The target is a DUF4375 domain-containing protein from Streptomyces, and the binder is a nanobody; each is numbered straight along the chain shown.

Target sequence: MTQPDLPRDTAKKDPTHAIWNRVTMPGYETTDRGERELAAVLAVHHLVCNGGVGHAVTVLRQAQLSAAAEGAAYFGLTRLAASFDGMAQAQAFEDVYDFGRSGPLLNRLEEDYDAHTEGGRIHWALRRKLRASPEDFSSA

Starting nanobody sequence: EVQLVESGGGLVQAGESLRLSCAASGSISNILGMGWYRQPPGKQREGVAAIIEDGFTIYAESVKGRFAISKANAKNTVYLQMNSLRPEDTAVYYCKVFSRGSEYWGQGTQVTVSS

The two are predicted to dock like this:
């Protein structure tokens, strides 16, 4: 996919793939806000993609879910932030229902999650934020 | 600082109703949900009902159809309407508020249901 904003006669490399890949590498550390926020979002997103919302809620800590919600908000992904808050809610109230058997809250979250991320929404949000706030990311 | 104040407990006969209230005071940012728990005599504390900030409700199977949770957003207050009470509903009832990164509990209110 080519970036629609690049001039045709001076096409520039799209750095979003490099940013995406490095923030998900084990052991990668950064002081750049955009990279920390992206790392927080992708840490949860990848677990959901690999094992579903229920899996993510089972293995993640409240701090990770909170950080992911804040990261989604940083990228302007309001519905995804609500999904991460919903996972935190499901974890916090697990003792009201059998959370391991797809309780009503988990069912709602699983139905909604794909809609909040389909069409490459996270990647498009990264591209927009990189253009608006390049100082939040490393150029390398 | 947050204080949770439960009220509405008491002694009632089986089949009667009670309404519990829990008001959260002080500054709580990012409230994600509120709920009710209970501890029957000699048993572990158990979840009863919860309501999340958009109004979605969750109930334990033992109380579905008899209890109803609701909230008053302007007052940071959660309610539990308890109908068709049974002796096994006898417990100390606790309020819980959940926010990002924090969990708050009330001191409890006694509900006793005599046969």
């Amino acid at each position: 996919m080519t970036q629609p904003d690049l001039p045709r006669d001076t096409a520039k490399k799209d750095p979003t793939h490099a940013i995406w890949n490095r923030v998900t590498m084990p052991g990668y550390e950064t002081t750049d806000r955009g990279e920390r926020e992206l790392a927080a979002v992708l840490a949860v997103h990848h677990l959901v993609c690999n094992g579903g919302v229920g899996h993510a809620v089972t293995v993640l800590r409240q701090a990770q879910l909170s950080a992911a919600a804040e990261g989604a908000a940083y990228f302007g992904l309001t519905r995804l932030a609500a999904s991460f808050d919903g996972m935190a809610q499901a974890q916090a109230f697990e003792d009201v229902y059998d959370f391991g058997r797809s309780g009503p809250l988990l069912n709602r979250l699983e139905e909604d999650y794909d809609a909040h991320t389909e069409g490459g929404r996270i990647h498009w949000a990264l591209r927009r934020k990189l253009r608006a706030s390049p100082e939040d990311f490393s150029s390398a | 600082e947050v204080q949770l104040v439960e009220s509405g407990g008491g002694l009632v006969q089986a089949g009667e109703s009670l309404r519990l209230s829990c008001a959260a005071s002080g500054s709580i940012s990012n409230i994600l949900g509120m709920g009710w728990y209970r501890q029957p005599p000699g048993k572990q504390r158990e979840g009863v009902a919860a309501i999340i900030e958009d109004g979605f409700t969750i109930y334990a199977e033992s109380v579905k159809g008899r209890f109803a949770i609701s909230k008053a957003n302007a007052k940071n207050t959660v309610y539990l309407q308890m109908n068709s009470l049974r002796p096994e509903d006898t417990a100390v009832y606790y309020c819980k508020v959940f926010s990002r990164g924090s969990e708050y509990w009330g001191q409890g209110t006694q509900v006793t249901v005599s046969s």

Everything said here about structure and binding is a computed estimate, and only experiments could confirm it.

## Design 1: position 102

Q: With glycine in place of Ser102, is binding to the target predicted to be tightened or loosened?

A: Tightened, by the look of it, and plainly so. Ser102 sits in the binder's CDR3 loop, where it has no lasting contact with the target. Gly102 does little more, just grazing the target's Gln62. So faint a touch doesn't really explain the gain; the extra flexibility of glycine may help the loop settle, but that is a guess. The replacement is carried forward, and this design becomes the current lead.

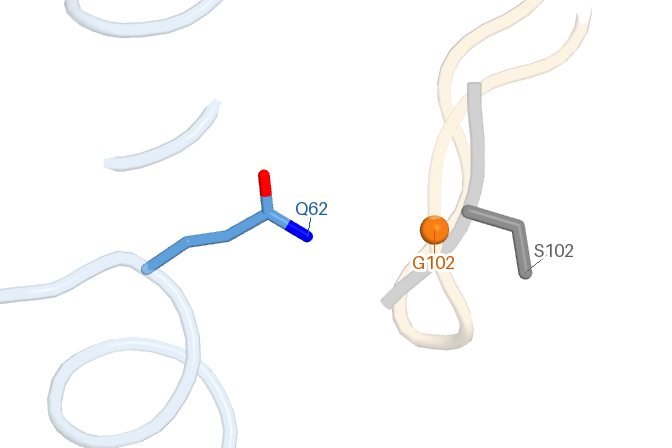
Glycine in place of Ser102, near the target's Gln62, with the old side chain in gray, the new one in orange and the target's residues in blue. Throughout, dashed lines are the polar contacts of just the one model drawn; the description keeps to bonds found in a majority of the models.

## Design 2: positions 33 and 98

Q: Is the pairing of aspartate in place of Gly33 and valine in place of Phe98 expected to be affinity-enhancing or affinity-reducing?

A: Expected to be reducing, by a wide margin. In the current lead, Gly33 in CDR1 lightly meets the target's Phe93, while Phe98 in CDR3 lies against the target's Gln62, Ala88, Ala92 and Phe93. With both replacements, the model no longer settles on a trustworthy placement, so no new contacts can be read. Aspartate probably brings an unwelcome charge beside an aromatic ring, and valine offers less surface than phenylalanine, but the two changes came together and can't be judged separately. The lead stays as it was.

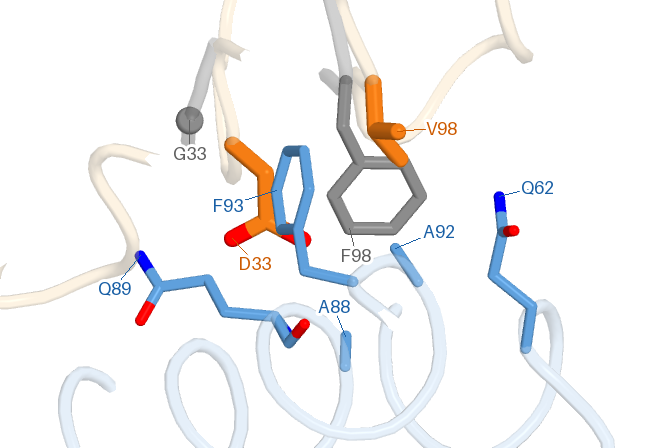
Aspartate in place of Gly33 and valine in place of Phe98, laid onto the earlier design's pose, with the target's Gln62, Ala88, Gln89, Ala92 and Phe93.

## Design 3: position 33

Q: Is the variant with leucine in place of Gly33 predicted to be a stronger binder than the current lead?

A: No, much weaker. Where Gly33 only brushes the target's Phe93, Leu33 rests on the target's Gln89, and the whole pose moves. The binder's Ile58 picks up Phe93, but its Ile52 lets go of the target's Leu105 and its Phe98 lets go of Phe93. A likely reason is size: the leucine side chain seems to take up room that the neighboring contacts need. Gly33 stays in the lead.

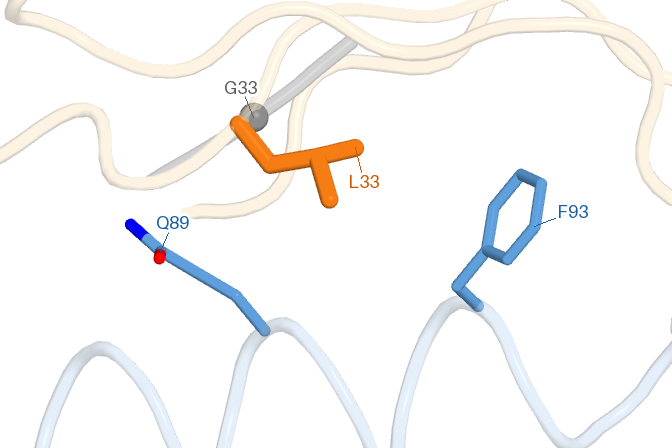
Leucine in place of Gly33, with the target's Gln89 and Phe93.

## Design 4: position 101

Q: With respect to the target, would you kindly let me know whether the variant with tyrosine in place of Gly101 is predicted to be an improvement on the current lead?

A: Yes, a plain improvement. Gly101, in the binder's CDR3, has no steady partner on the target. Tyr101 both hydrogen-bonds to the target's Glu70 and lies against it. Elsewhere, the binder's Tyr37 trades a hydrogen bond to the backbone of the target's Ala92 for one to Asp95, and Ile58 gains contact with Val96. Tyrosine combines a broad ring with a polar hydroxyl, which probably suits a spot next to an acidic residue. The replacement is carried forward, alongside Gly102, in the new lead.

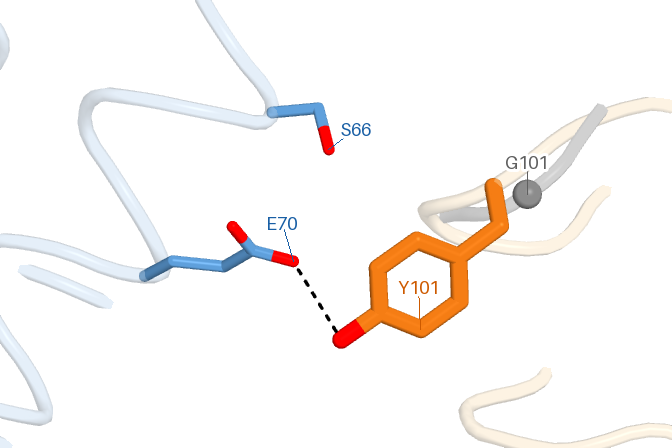
Tyrosine in place of Gly101, with the target's Ser66 and Glu70.

## Design 5: position 56

Q: With tyrosine in place of Phe56, is binding to the target predicted to be tightened or loosened?

A: Seemingly neither. Phe56, in the binder's CDR2, lies against the target's Pro104, Leu105 and Arg108. Tyr56 keeps the first two and gives up Arg108. The aromatic ring, which both residues share, is probably what matters most here, so the near tie is unsurprising. The replacement is not carried forward from this design, and the lead keeps Phe56.

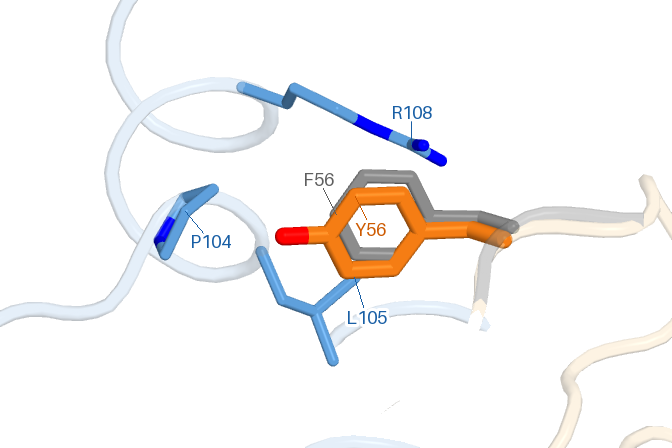
Tyrosine in place of Phe56, with the target's Pro104, Leu105 and Arg108.

## Design 6: positions 98 and 100

Q: Is the pairing of tryptophan in place of Phe98 and serine in place of Arg100 expected to be affinity-enhancing or affinity-reducing?

A: Expected to be reducing, and strongly. Both positions are in CDR3. Phe98 lies against the target's Gln62, Ala88, Ala92 and Phe93, while Arg100 forms a salt bridge with the target's Asp85, touches Ser66 and Ala69, and hydrogen-bonds to Ser66 through its own backbone. The model finds no dependable pose for the new pair. Serine has no charge to offer Asp85, and tryptophan may be too large for its site, though this design can't say which change costs more. The lead is unchanged.

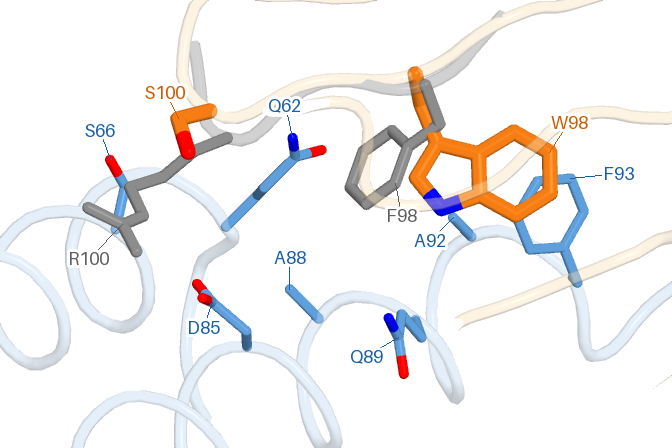
Tryptophan in place of Phe98 and serine in place of Arg100, laid onto the earlier design's pose, with target residues including Gln62, Ser66, Asp85 and Phe93.

## Design 7: positions 35 and 52

Q: Is the variant with tyrosine in place of both Gly35 and Ile52 predicted to be a stronger binder than the current lead?

A: No, far weaker. Gly35, in CDR1, just reaches the target's Phe93, and Ile52, in CDR2, rests on the target's Gln89 and Leu105. Once both are tyrosine, the predicted placement can't be trusted, and the old contacts have no clear successors. Two much bulkier side chains probably crowd this part of the interface, but the result doesn't reveal whether one or both are to blame. Gly35 and Ile52 remain.

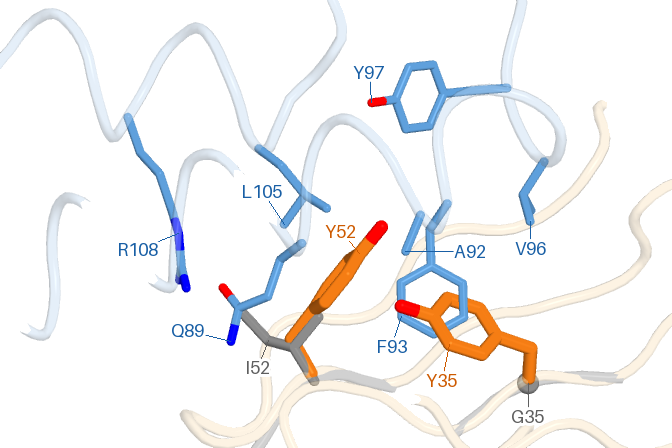
Tyrosine in place of Gly35 and of Ile52, laid onto the earlier design's pose, with target residues including Gln89, Phe93 and Leu105.

## Design 8: position 33

Q: With respect to the target, would you kindly let me know whether the variant with alanine in place of Gly33 is predicted to be an improvement on the current lead?

A: No, a large step backward. Ala33 makes firmer contact with the target's Phe93 than Gly33 did, and the binder's Tyr37 now meets Phe93 too. Against that, Ile52 loses the target's Leu105. The extra contact evidently doesn't pay. Even one added methyl group may be too much at this position, which would fit the fate of the larger leucine and, with its second change, the aspartate. Gly33 stays.

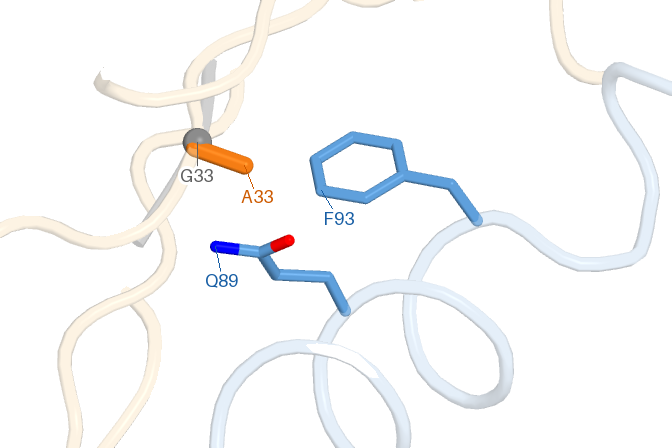
Alanine in place of Gly33, with the target's Gln89 and Phe93.

## Design 9: positions 56 and 98

Q: With tyrosine in place of Phe56 and leucine in place of Phe98, is binding to the target predicted to be tightened or loosened?

A: Tightened, by the look of it, and plainly. Tyr56 again keeps the target's Pro104 and Leu105 but not Arg108. Leu98 holds on to Ala88, Ala92 and Phe93, swapping Gln62 for Gln89. The binder's Tyr37 also gains a hydrogen bond to the backbone of Ala92, and Arg100 adds a salt bridge with Glu70. Since tyrosine alone made almost no difference against this same lead, the gain seems to depend on leucine, whose flexible, greasy side chain probably suits this mostly nonpolar patch. Both replacements are carried forward, joining Gly102 and Tyr101 in the new lead.

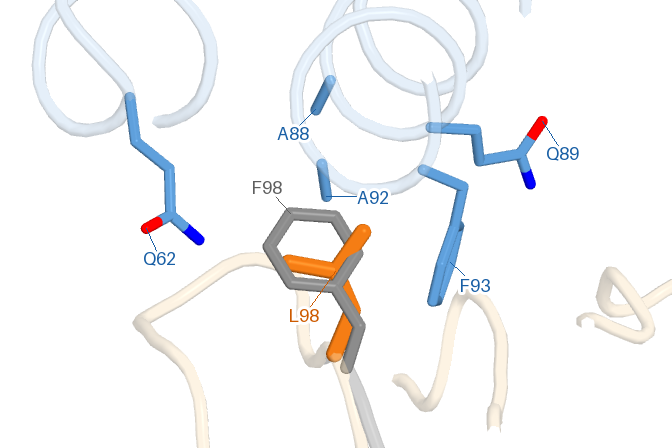
Leucine in place of Phe98, with the target's Gln62, Ala88, Gln89, Ala92 and Phe93.

## Design 10: position 32

Q: Is valine in place of Leu32 expected to be affinity-enhancing or affinity-reducing?

A: Expected to be reducing, by a large amount. Leu32, in CDR1, lies against the target's Asp85, and its backbone hydrogen-bonds to Gln89. Val32 keeps both and even touches the side of Gln89. The only recorded loss is at a distance, where the binder's Arg100 no longer rests on the target's Ser66. These contacts don't account for so steep a drop; valine's shorter side chain may fit less well, but that is only an inference. Leu32 stays.

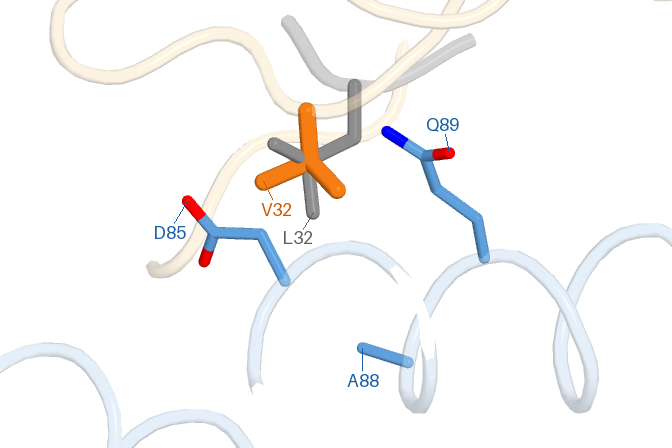
Valine in place of Leu32, with the target's Asp85, Ala88 and Gln89.

## Design 11: positions 32 and 99

Q: Is the variant with asparagine in place of Leu32 and threonine in place of Ser99 predicted to be a stronger binder than the current lead?

A: No, much weaker. Asn32 still reaches the target's Asp85 and Gln89 and keeps the backbone hydrogen bond to Gln89. Thr99, in CDR3, grazes Gln62 just as Ser99 did. The losses are elsewhere: the binder's Ile58 parts from Leu105, and Arg100 from Ser66 and Ala69, while Tyr37 gains Phe93. Asparagine is polar where leucine is greasy, which may hurt, but the two replacements can't be separated here. Neither is kept.

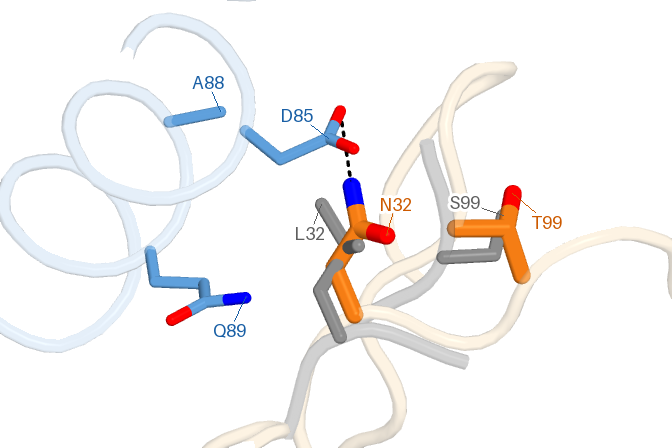
Asparagine in place of Leu32 and threonine in place of Ser99, with the target's Asp85, Ala88 and Gln89.

## Design 12: positions 56 and 100

Q: With respect to the target, would you kindly let me know whether the variant with glutamate in place of Tyr56 and tyrosine in place of Arg100 is predicted to be an improvement on the current lead?

A: No, a large step backward. Tyr56 lies against the target's Pro104 and Leu105, and Arg100 forms salt bridges with both Glu70 and Asp85. With the two replacements, no reliable pose emerges. Tyrosine can't supply the positive charge those acidic residues were paired with, and glutamate puts a charge where a ring met nonpolar side chains. Either could be harmful, and the blame can't be divided. The lead holds.

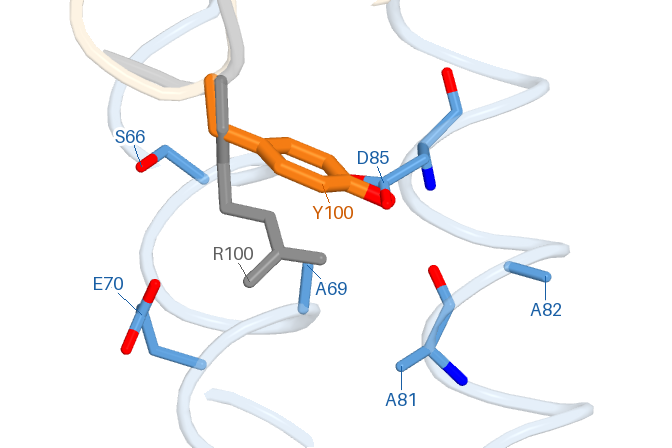
Tyrosine in place of Arg100, laid onto the earlier design's pose, with target residues including Ser66, Glu70 and Asp85.

## Design 13: positions 100 and 103

Q: With leucine in place of Arg100 and arginine in place of Glu103, is binding to the target predicted to be tightened or loosened?

A: Loosened, by the look of it, and severely. Arg100 has its two salt bridges, to the target's Glu70 and Asp85, whereas Glu103, also in CDR3, scarcely meets the target's Ala92. The altered pair yields no pose worth reading. Leucine is similar in being long enough to fill space, but it carries no charge, and that is the likelier weakness. The part played by Arg103 is unknown. Both original residues stay.

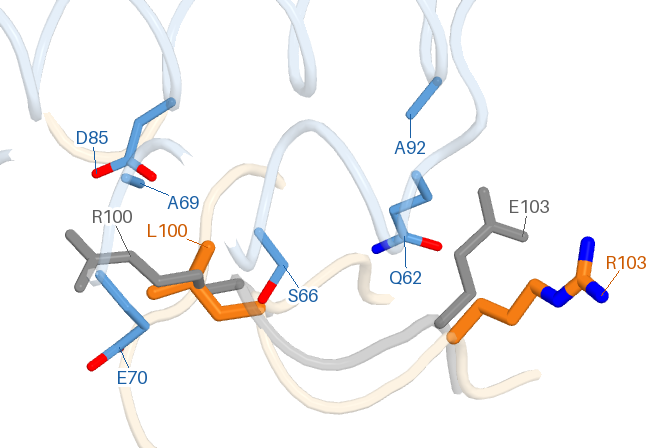
Leucine in place of Arg100 and arginine in place of Glu103, laid onto the earlier design's pose, with target residues including Glu70, Asp85 and Ala92.

## Design 14: position 100

Q: Is glycine in place of Arg100 expected to be affinity-enhancing or affinity-reducing?

A: Expected to be reducing, again by a wide margin. This time nothing else changes, so the loss belongs to position 100 itself. Glycine removes the whole side chain, and with it the salt bridges to the target's Glu70 and Asp85 and the packing around Ser66 and Ala69. The model can no longer place the binder with confidence. Losing the positive charge is the probable cause. Arg100 is retained.

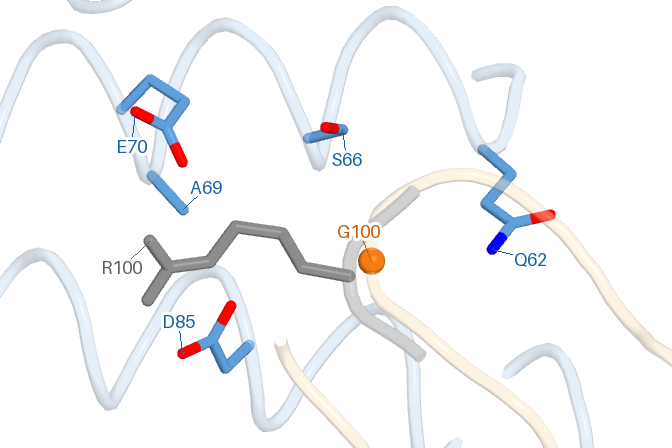
Glycine in place of Arg100, laid onto the earlier design's pose, with the target's Gln62, Ser66, Ala69, Glu70 and Asp85.

## Design 15: position 50

Q: Is the variant with phenylalanine in place of Ala50 predicted to be a stronger binder than the current lead?

A: No, far weaker. Ala50, in CDR2, sits against the target's Phe93. Phenylalanine might seem a natural partner for another aromatic ring, yet the model gives no dependable pose for it. The small alanine probably fits a space that a full ring overfills. Ala50 stays.

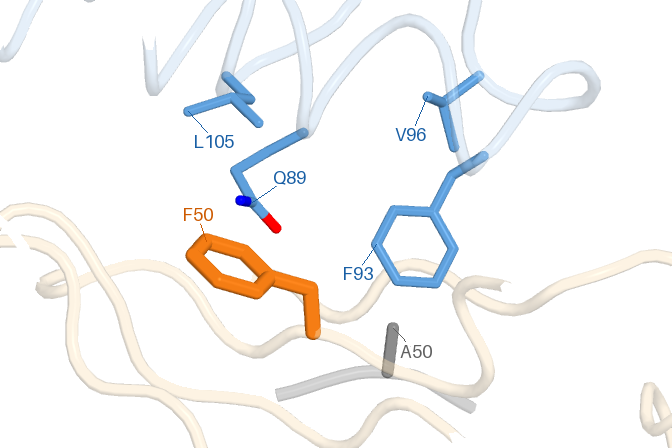
Phenylalanine in place of Ala50, with the target's Gln89, Phe93, Val96 and Leu105.

## The best design

The best design overall is the ninth, which carries Tyr56, Leu98, Tyr101 and Gly102. It is predicted to bind far better than the starting nanobody.

Final nanobody sequence: EVQLVESGGGLVQAGESLRLSCAASGSISNILGMGWYRQPPGKQREGVAAIIEDGYTIYAESVKGRFAISKANAKNTVYLQMNSLRPEDTAVYYCKVLSRYGEYWGQGTQVTVSS

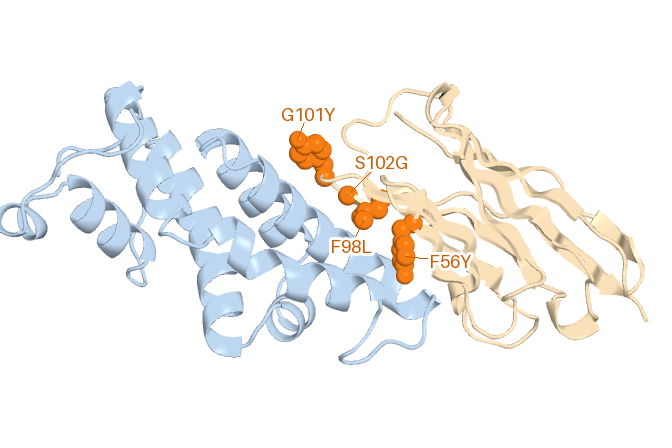
The whole final complex, with the target in pale blue, the binder in pale orange and the side chains that differ from the start as orange spheres.

## What this target wants from a binder

The predictions favor a positive charge at position 100, where arginine faces the target's Glu70 and Asp85. Glycine alone is costly there, and serine, tyrosine and leucine also fail, though each came with a second change. Next door, tyrosine at 101 adds a useful partner for Glu70.

Position 98 wants a midsized greasy side chain against Ala88, Ala92 and Phe93. Leucine looks better than phenylalanine, while valine and tryptophan appear only in failed pairs. Position 56 accepts either phenylalanine or tyrosine beside Pro104 and Leu105; glutamate is doubtful, having been tried only in a pair.

Around the target's Phe93, small is safer. Keep glycine at 33 and alanine at 50, and be wary of bulk at 35 and 52, which were changed only together. Leucine at 32 is also worth keeping, even though the contacts don't show why valine does so badly. Glycine at 102 helps for reasons just as unclear.

Some contacts were never put to the test, among them the binder's Asp54 with the target's Arg108 and Lys96 with the backbone of Ala92. They look worth preserving, but that remains an assumption.